# A nanobody on the helical face of a DUF4476 domain

An acidic side chain, a glutamate flanked by aromatic and small nonpolar residues, is the most distinctive feature of this site. It lies on a helix of a DUF4476 domain-containing protein from a Bacteroidota bacterium, and the binder is a nanobody that reaches it mainly through CDR3. All structures and all shifts in binding described here were computed; none was measured.

Target sequence: MRGAWMLLVMGSLWGQSCIVASMSEVEFNYFRMEVASQSIESSRIALLKAVLPEHCLSAAQLRDLLWTLDYESSRVEVLRFAADRVYNPATLHEILEPLFTTESGKREFERWWEKWQKSRSKK

Starting binder sequence: QVQLQESGGGLVQAGSSLRLACAATGSSIVVLIMGWYRQAPGKQRGMVAIIDADDDTDYADSVKGRFTISRDNAKNTVYLQMNSLKPEDTATYYCHAWIVRRAGFLYLSGDYWGQGTQVTVSS

Computed backbone of the complex, before any changes:
Amino acid sequence: MRGAWMLLVMGSLWGQSCIVASMSEVEFNYFRMEVASQSIESSRIALLKAVLPEHCLSAAQLRDLLWTLDYESSRVEVLRFAADRVYNPATLHEILEPLFTTESGKREFERWWEKWQKSRSKK
Amino acid sequence: QVQLQESGGGLVQAGSSLRLACAATGSSIVVLIMGWYRQAPGKQRGMVAIIDADDDTDYADSVKGRFTISRDNAKNTVYLQMNSLKPEDTATYYCHAWIVRRAGFLYLSGDYWGQGTQVTVSS
């Protein structure tokens, strides 16, 4: 019996089954600091896109990562990429809303929220 | 650790073509940006071509239309197709990569360089 990979997929869960954050507080803070240390926004985005598919996040953790990005368009870009990795998605709107202060940023965020909620409830 | 292995250099006549390759190897790495730089004797090392993970490219003006960069993400390999070679293209060509590697729970990014491969174009 192959126990190692069975532990990673406990209970034969398929797809994007996030039930808990996959990084400890210490691990998350080191990763966030590595992202923030990139001096170029496109490098921050590239690093996030390389790492986040391997992890599950809380809504607060995603918020803190998006805060490393200087532009609200970048925040929406990464949000679109990573939202399905969040295990507590019902809190996303409340937790992320403060990241969007410009009219265009708020509009993009609300447009994304509406579309994403639709895709999650599709039947 | 992380190593970059270059190949494909040599001595050719003007008007000929060469194809350089560079493979990045290492455990638990993701290659974000790859590129080629060149240095002729007495000159500073200069960018020739770069390609990011989304296949967006940039070229030095002196090589546009003659050189093409591409990558194979499955092999972590970048290629430089050099057509219509001129004596002015004579240089040592260096592979560069920006790589994130996983070391335990940490994500560490850094720039890596190959040892260089000589391209000599005779008239």

Residues are numbered sequentially along each chain, not by an antibody scheme. The glutamate is target Glu34. In the starting model, binder Ser109 hydrogen-bonded to it through both backbone and side chain, and also to target Gln38. Binder Tyr107 packed on target Phe31 and Val51 and hydrogen-bonded to His55. Nearby, binder Phe105 lay on target Glu27, Leu106 on Tyr30, Leu32 and Val100 on Leu47, and Trp98 on Gln38 and Ser43.

## CDR3 over Glu34 and Tyr30

Change: p.Leu108Ile. Predicted effect on the binder's hold on the target: about neutral, neither tighter nor looser. Leu108, in CDR3, only grazed target Glu34, and Ile108 did the same. The two side chains are similar in size and equally nonpolar, which probably explains the result. The parent sequence was kept.

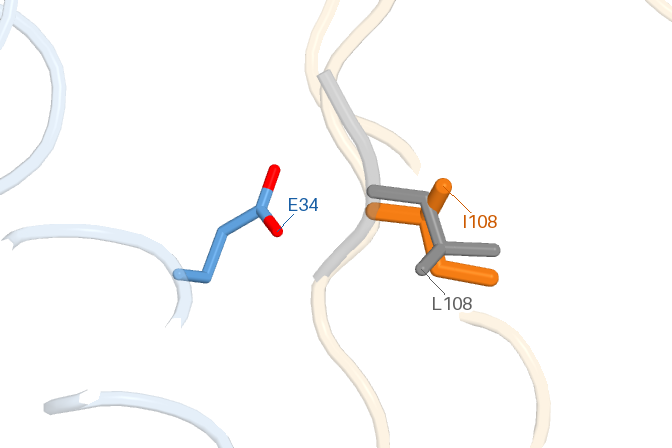
Close-up of p.Leu108Ile near target Glu34, with the old side chain in gray, the new one in orange and the target in blue. Dashes in these pictures mark polar contacts in a single prediction; the text goes by what most predictions agree on, which may be fewer bonds.

If the binder was edited by p.Tyr107Gln/Ser109Asn, it was predicted to bind the target far less strongly. Tyr107 had packed on target Phe31 and Val51 and bonded to His55, while Ser109 had held Glu34 and Gln38. The mutant gave no reliable pose, so its new contacts are unknown. Glutamine lacks an aromatic ring, a likely handicap beside Phe31, but the two mutations cannot be separated. The parent sequence stayed.

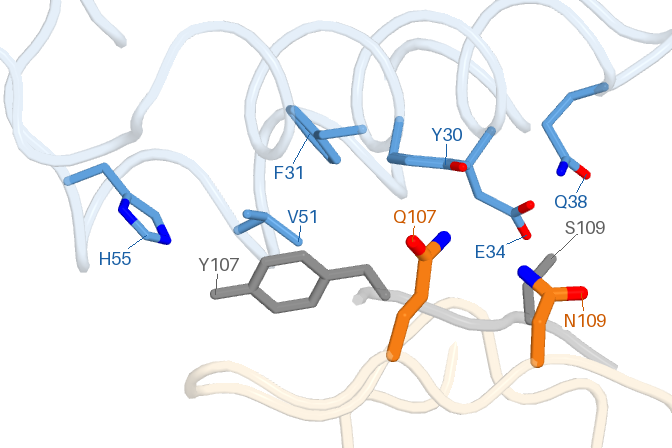
Close-up of p.Tyr107Gln/Ser109Asn laid onto the earlier pose, with target Phe31, Glu34, Gln38 and His55 among the residues drawn.

According to the prediction, p.Leu106Asn made the binder worse at holding the target. Leu106 had rested on the ring of target Tyr30, and the modelling did not place Asn106 with confidence. A polar amide was probably a poor substitute for a nonpolar side chain against that ring. The mutant was not carried forward.

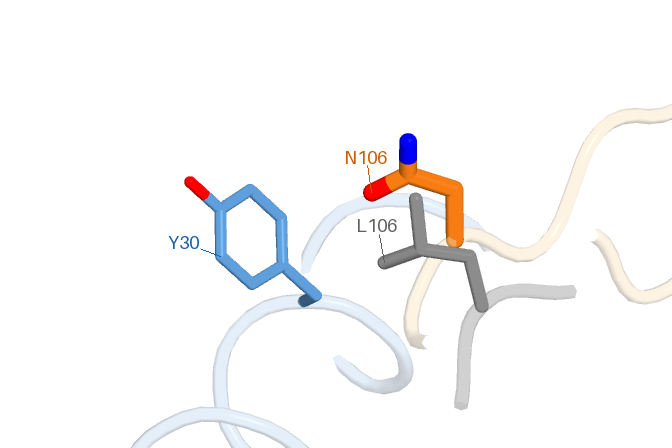
Close-up of p.Leu106Asn laid onto the earlier pose, beside target Tyr30.

## Leu47 and the Glu27 edge

Bearing the p.Val100Ile substitution, the binder was predicted to bind the target with essentially unchanged strength. Val100, in CDR3, packed on target Leu47, and Ile100 kept that contact although the pose shifted somewhat. One nonpolar side chain replaced another, which fits the neutral outcome. The parent sequence was retained.

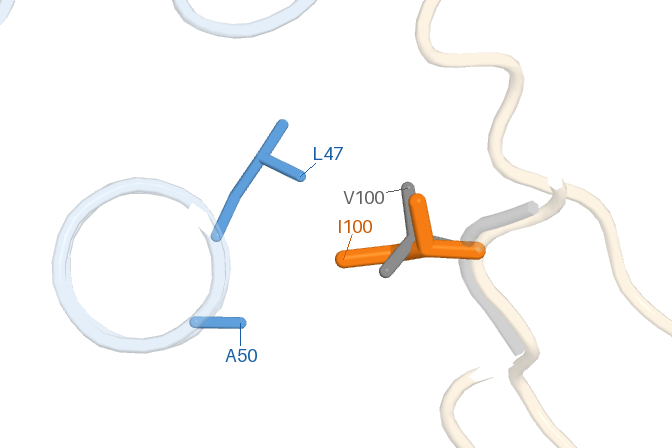
Close-up of p.Val100Ile near target Leu47 and Ala50.

Change: p.Phe105Leu/Ser109Asn. Predicted effect on the binder's hold on the target: much looser. Phe105 had covered target Glu27, and Ser109 had bonded to Glu34 and Gln38; neither replacement could be placed dependably. The mutant lost an aromatic ring at one position and gained a bulkier side chain at the other. Either change might have hurt, and this pair does not say which did. The parent sequence remained in place.

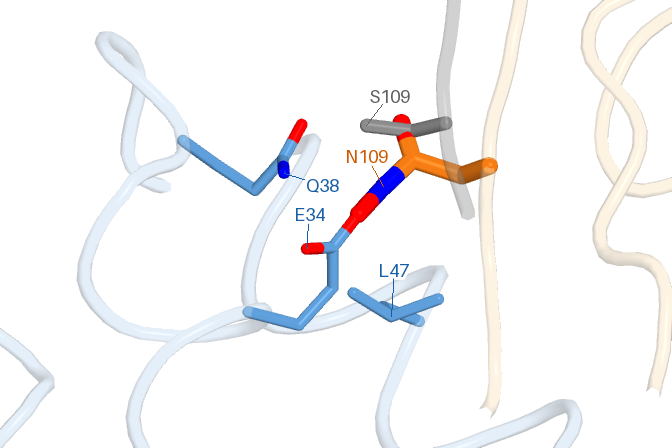
Close-up of the p.Ser109Asn mutation near target Glu34, Gln38 and Leu47.

## Phe31, His55 and Glu27

If the binder was edited by p.Arg102Lys/Tyr107Phe, it was predicted to bind the target less strongly. Arg102 had made only slight contact with target His55, whereas Tyr107 had both packed on Phe31 and Val51 and bonded to His55. The mutant's pose was uncertain. Phenylalanine keeps the ring but has no hydroxyl for a hydrogen bond, a plausible cost, though Lys102 may have contributed. The parent sequence was kept.

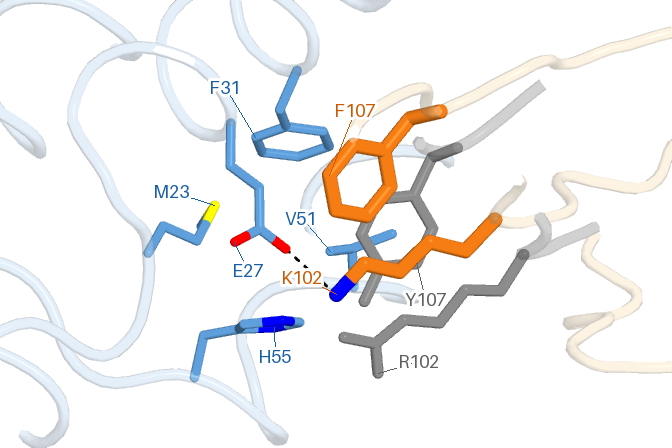
Close-up of p.Arg102Lys/Tyr107Phe, with target Phe31, Val51 and His55 among the residues drawn.

According to the prediction, p.Val100Ile/Tyr107Leu made the binder far worse at holding the target. The parent contacts were those of Val100 with target Leu47 and of Tyr107 with Phe31, Val51 and His55; the mutant offered no trustworthy replacements. Since p.Val100Ile alone had been neutral in this same parent, suspicion falls on Leu107, which has neither ring nor hydroxyl. The mutant was dropped.

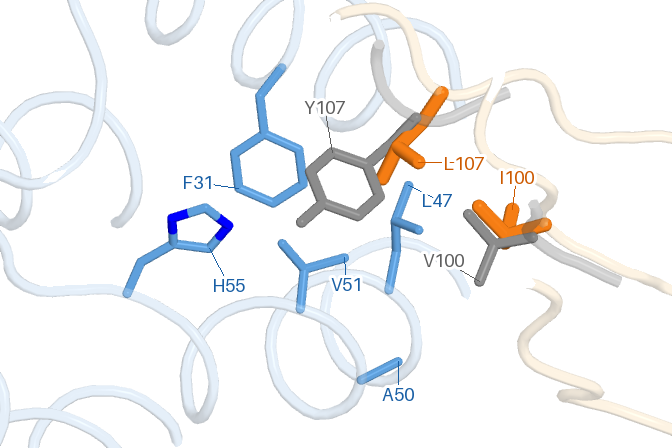
Close-up of p.Val100Ile/Tyr107Leu laid onto the earlier pose, with target Phe31, Leu47 and His55 among the residues drawn.

Bearing the p.Phe105Tyr substitution, the binder was predicted to bind the target less strongly. Phe105 had packed on target Glu27. Tyrosine keeps the ring and adds only a hydroxyl, yet the model could not settle the mutant's pose. The contacts do not explain the loss. The parent sequence stayed as it was.

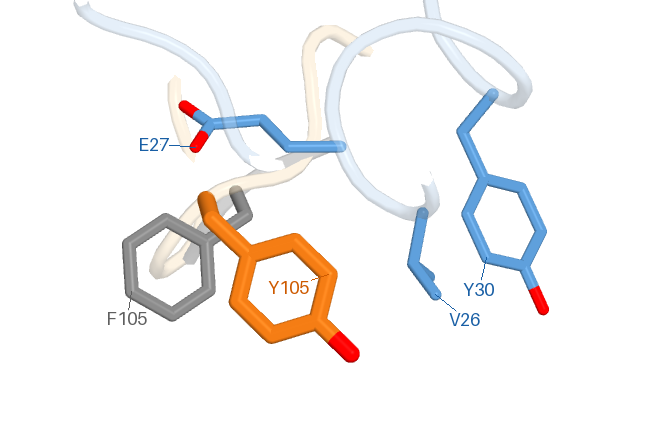
Close-up of p.Phe105Tyr near target Val26, Glu27 and Tyr30.

## CDR1 and CDR2 near Ala50 and Glu54

Change: p.Val30Arg/Ser109Ala. Predicted effect on the binder's hold on the target: tighter. In CDR1, Val30 had merely brushed target Ala50; the side chain of Arg30 hydrogen-bonded to the Ala50 backbone and formed a salt bridge with Glu54. Ala109 gave up the serine's side-chain bonds but kept the backbone bond to Glu34. Binder Leu32 also gained contact with Ala50, and Trp98 with Ala46. The new charge pairing probably helped, though the two mutations were not tested apart. This mutant became the parent sequence.

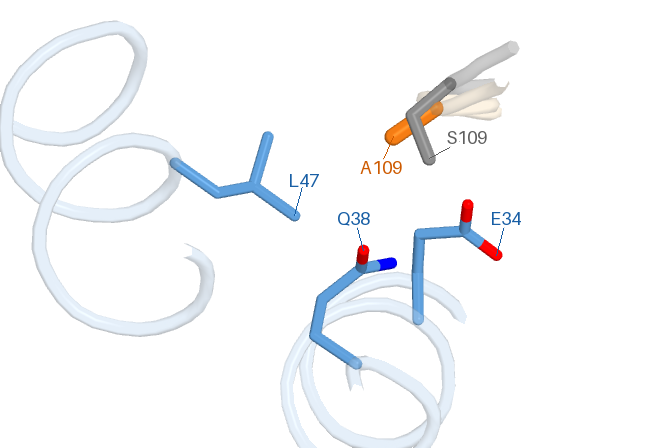
Close-up of the p.Ser109Ala mutation near target Glu34, Gln38 and Leu47.

If this new parent was edited by p.Asp52Asn, it was predicted to bind the target about as strongly as before. Asp52, in CDR2, had no steady contact with the target, and neither did Asn52. Removing a charge that touches nothing would be expected to matter little. The mutation was not carried forward here.

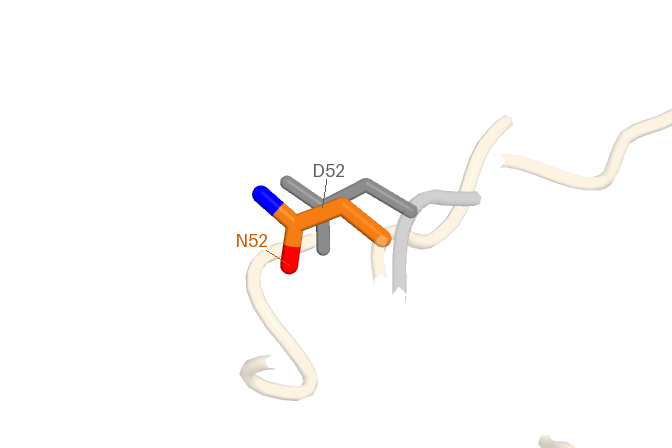
Close-up of p.Asp52Asn, with no target residue close enough to be drawn.

## Position 98 beside Gln38 and Ser43

According to the prediction, p.Asp52Asn/Trp98Lys made the binder better at holding the target. Trp98, in CDR3, had packed on target Gln38, Ser43 and Ala46; Lys98 hydrogen-bonded to Gln38 and still packed on Ser43. Around it, Leu32 exchanged Ala50 for Ala46, and Ala109 gained Leu47. Because p.Asp52Asn alone had been neutral in the same parent, the gain points to Lys98, whose amine suits the polar Gln38. Both mutations entered the parent sequence.

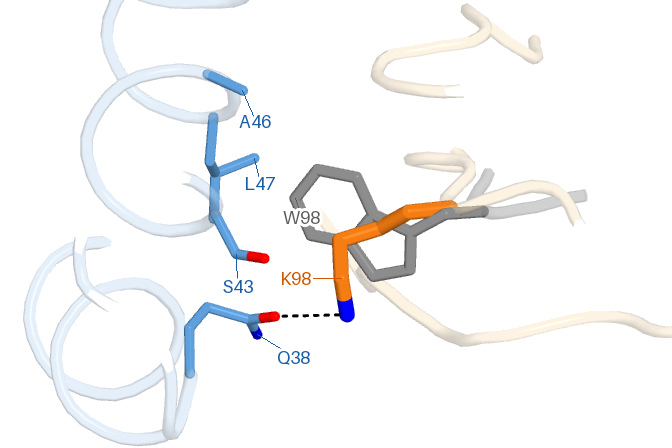
Close-up of the p.Trp98Lys mutation near target Gln38, Ser43, Ala46 and Leu47.

## From His55 back to Glu34

Bearing the p.Phe105Lys/Tyr107Met substitutions, the binder was predicted to bind the target far less strongly. Phe105 now packed on target Glu27 and Tyr30, and Tyr107 still served Phe31, Val51 and His55. No dependable pose emerged for the mutant. Methionine cannot supply the tyrosine's ring or hydroxyl, a probable weakness, but the pair leaves the share of Lys105 open. The parent sequence was kept.

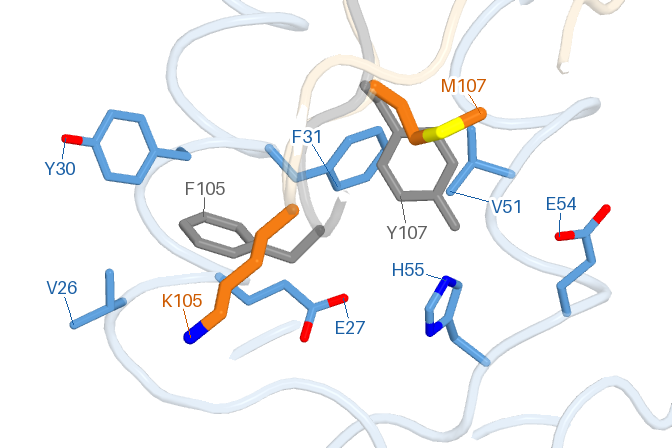
Close-up of p.Phe105Lys/Tyr107Met laid onto the earlier pose, with target Glu27, Tyr30, Phe31 and His55 among the residues drawn.

Change: p.Ala109Leu. Predicted effect on the binder's hold on the target: much looser. Ala109 had packed on target Leu47 while its backbone bonded to Glu34, and the mutant's arrangement could not be modelled with confidence. Leucine is nonpolar like alanine, so its greater size is the likelier problem. The parent sequence stood.

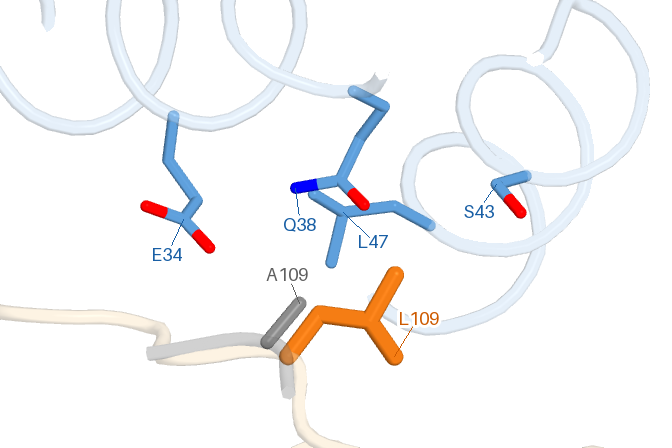
Close-up of p.Ala109Leu near target Glu34, Gln38, Ser43 and Leu47.

If the binder was edited by p.Ile33Phe/Leu106Tyr, it was predicted to bind the target about as strongly as its parent. In CDR1, Ile33 had skimmed target Ser43, while Phe33 packed on Ala46. Tyr106 packed on target Tyr30, as Leu106 had. The aromatic ring probably made an adequate replacement there, although offsetting effects within the pair cannot be excluded. The parent sequence was unchanged.

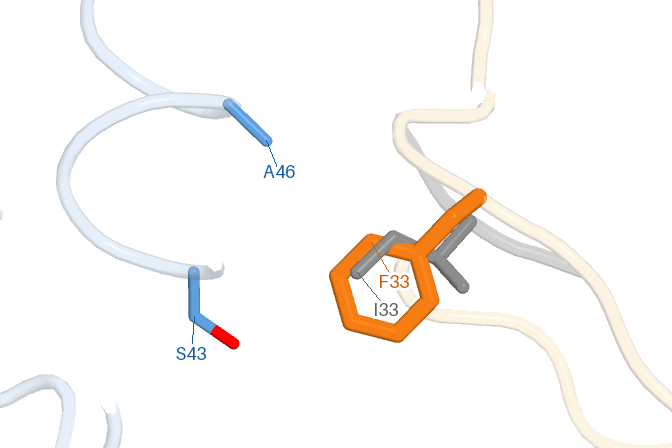
Close-up of the p.Ile33Phe mutation near target Ser43 and Ala46.

According to the prediction, p.Tyr107Glu/Ala109Gly made the binder far worse at holding the target. This replaced the tyrosine on Phe31, Val51 and His55, and the alanine on Leu47 and Glu34, without yielding a credible pose. A charged side chain is likely to sit badly against nonpolar Phe31 and Val51, but the effect of Gly109 remains unresolved. The mutant was set aside.

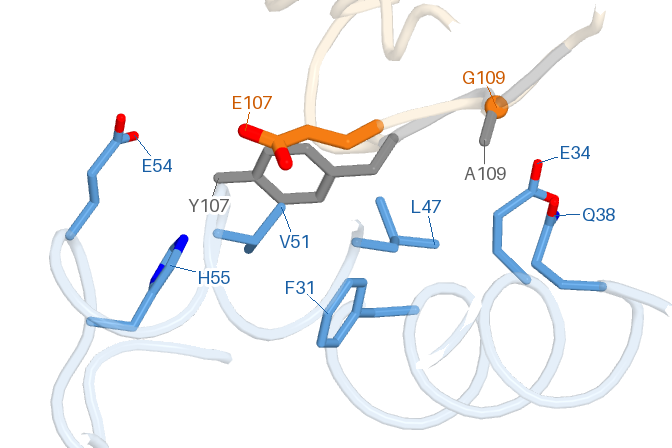
Close-up of p.Tyr107Glu/Ala109Gly laid onto the earlier pose, with target Phe31, Glu34, Leu47 and His55 among the residues drawn.

## Gln38, Glu34 and Glu27

Bearing the p.Lys98Phe substitution, the binder was predicted to bind the target more strongly. Lys98 had bonded to target Gln38 and packed on Ser43; Phe98 gave up the bond but packed on both, and Leu32 regained Ala50. A ring smaller than the original tryptophan's may suit this spot. Phe98 joined the parent sequence.

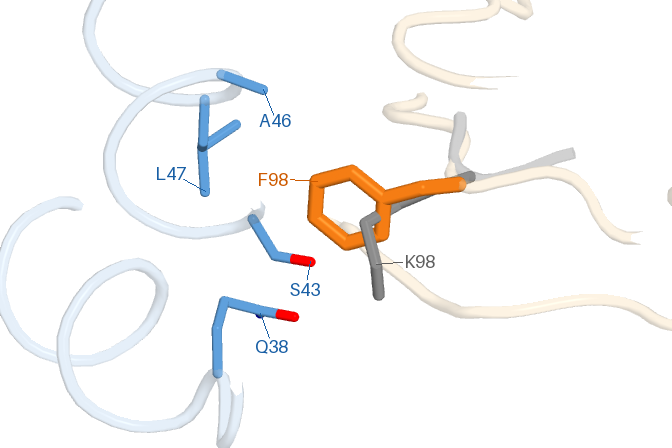
Close-up of p.Lys98Phe near target Gln38, Ser43, Ala46 and Leu47.

Change: p.Ala109Glu. Predicted effect on the binder's hold on the target: much looser. Ala109 had lain on target Leu47 with its backbone bonded to Glu34, and the mutant's pose was unreliable. Placing a second negative charge near Glu34 probably caused repulsion, and the side chain is also larger. The parent sequence was retained.

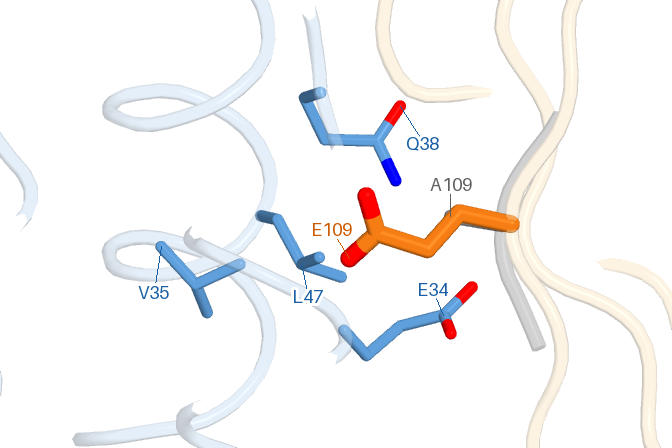
Close-up of p.Ala109Glu laid onto the earlier pose, with target Glu34, Gln38 and Leu47 among the residues drawn.

If the binder was edited by p.Phe105Lys, it was predicted to bind the target about as strongly as before. Phe105 had packed on target Val26, Glu27 and Tyr30; Lys105 kept only Glu27, adding a salt bridge to it. The charge pairing probably offset the lost packing. The parent sequence therefore remained the best.

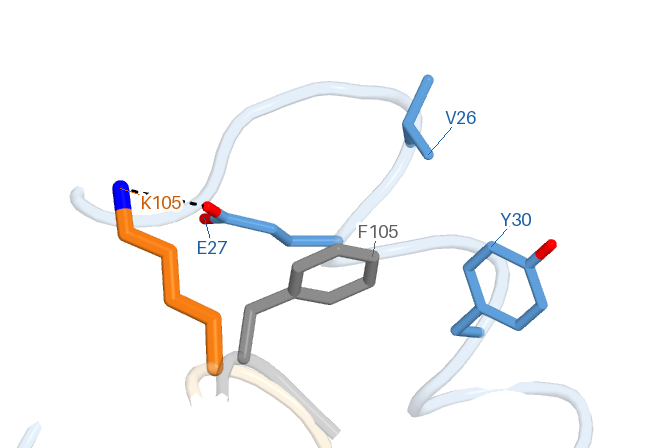
Close-up of p.Phe105Lys near target Val26, Glu27 and Tyr30.

## The final complex and what the site wants

The best design carried p.Val30Arg/Asp52Asn/Trp98Phe/Ser109Ala relative to the start, and was predicted to bind far more strongly.

Final binder sequence: QVQLQESGGGLVQAGSSLRLACAATGSSIRVLIMGWYRQAPGKQRGMVAIINADDDTDYADSVKGRFTISRDNAKNTVYLQMNSLKPEDTATYYCHAFIVRRAGFLYLAGDYWGQGTQVTVSS

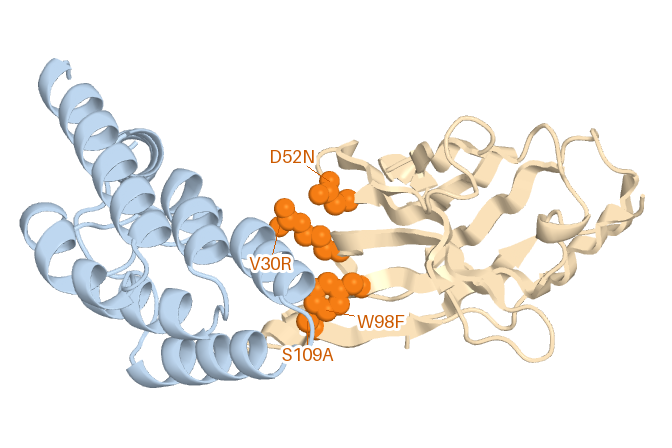
The whole final complex, with the target in pale blue, the binder in pale orange and the side chains that differ from the start as orange spheres.

The predictions favor a small residue at binder position 109, where the backbone reaches target Glu34. Alanine served well, while leucine and glutamate each cost a great deal; asparagine and glycine appeared only in losing pairs. They also favor keeping Tyr107 against Phe31, Val51 and His55. Every replacement there went with a loss, though always alongside another mutation.

Position 106 wants a nonpolar or aromatic side chain on Tyr30, not asparagine. Position 105 accepts phenylalanine, or lysine paired with Glu27, but tyrosine fared worse for no clear reason. At position 98, beside Gln38 and Ser43, phenylalanine was favored over lysine, and lysine probably over tryptophan. Position 100 needs a modest nonpolar side chain on Leu47, with valine and isoleucine equivalent.

In CDR1, arginine at position 30 is a sensible partner for Glu54 and the Ala50 backbone, although its benefit was never separated from that of Ala109. Leu32 packs on Ala46, Leu47 and Ala50 in the final model, and Asp54 in CDR2 pairs with Lys49; neither was varied. Above all, the predictions advise against bulk or negative charge near Glu34, and against giving up the tyrosine beside His55.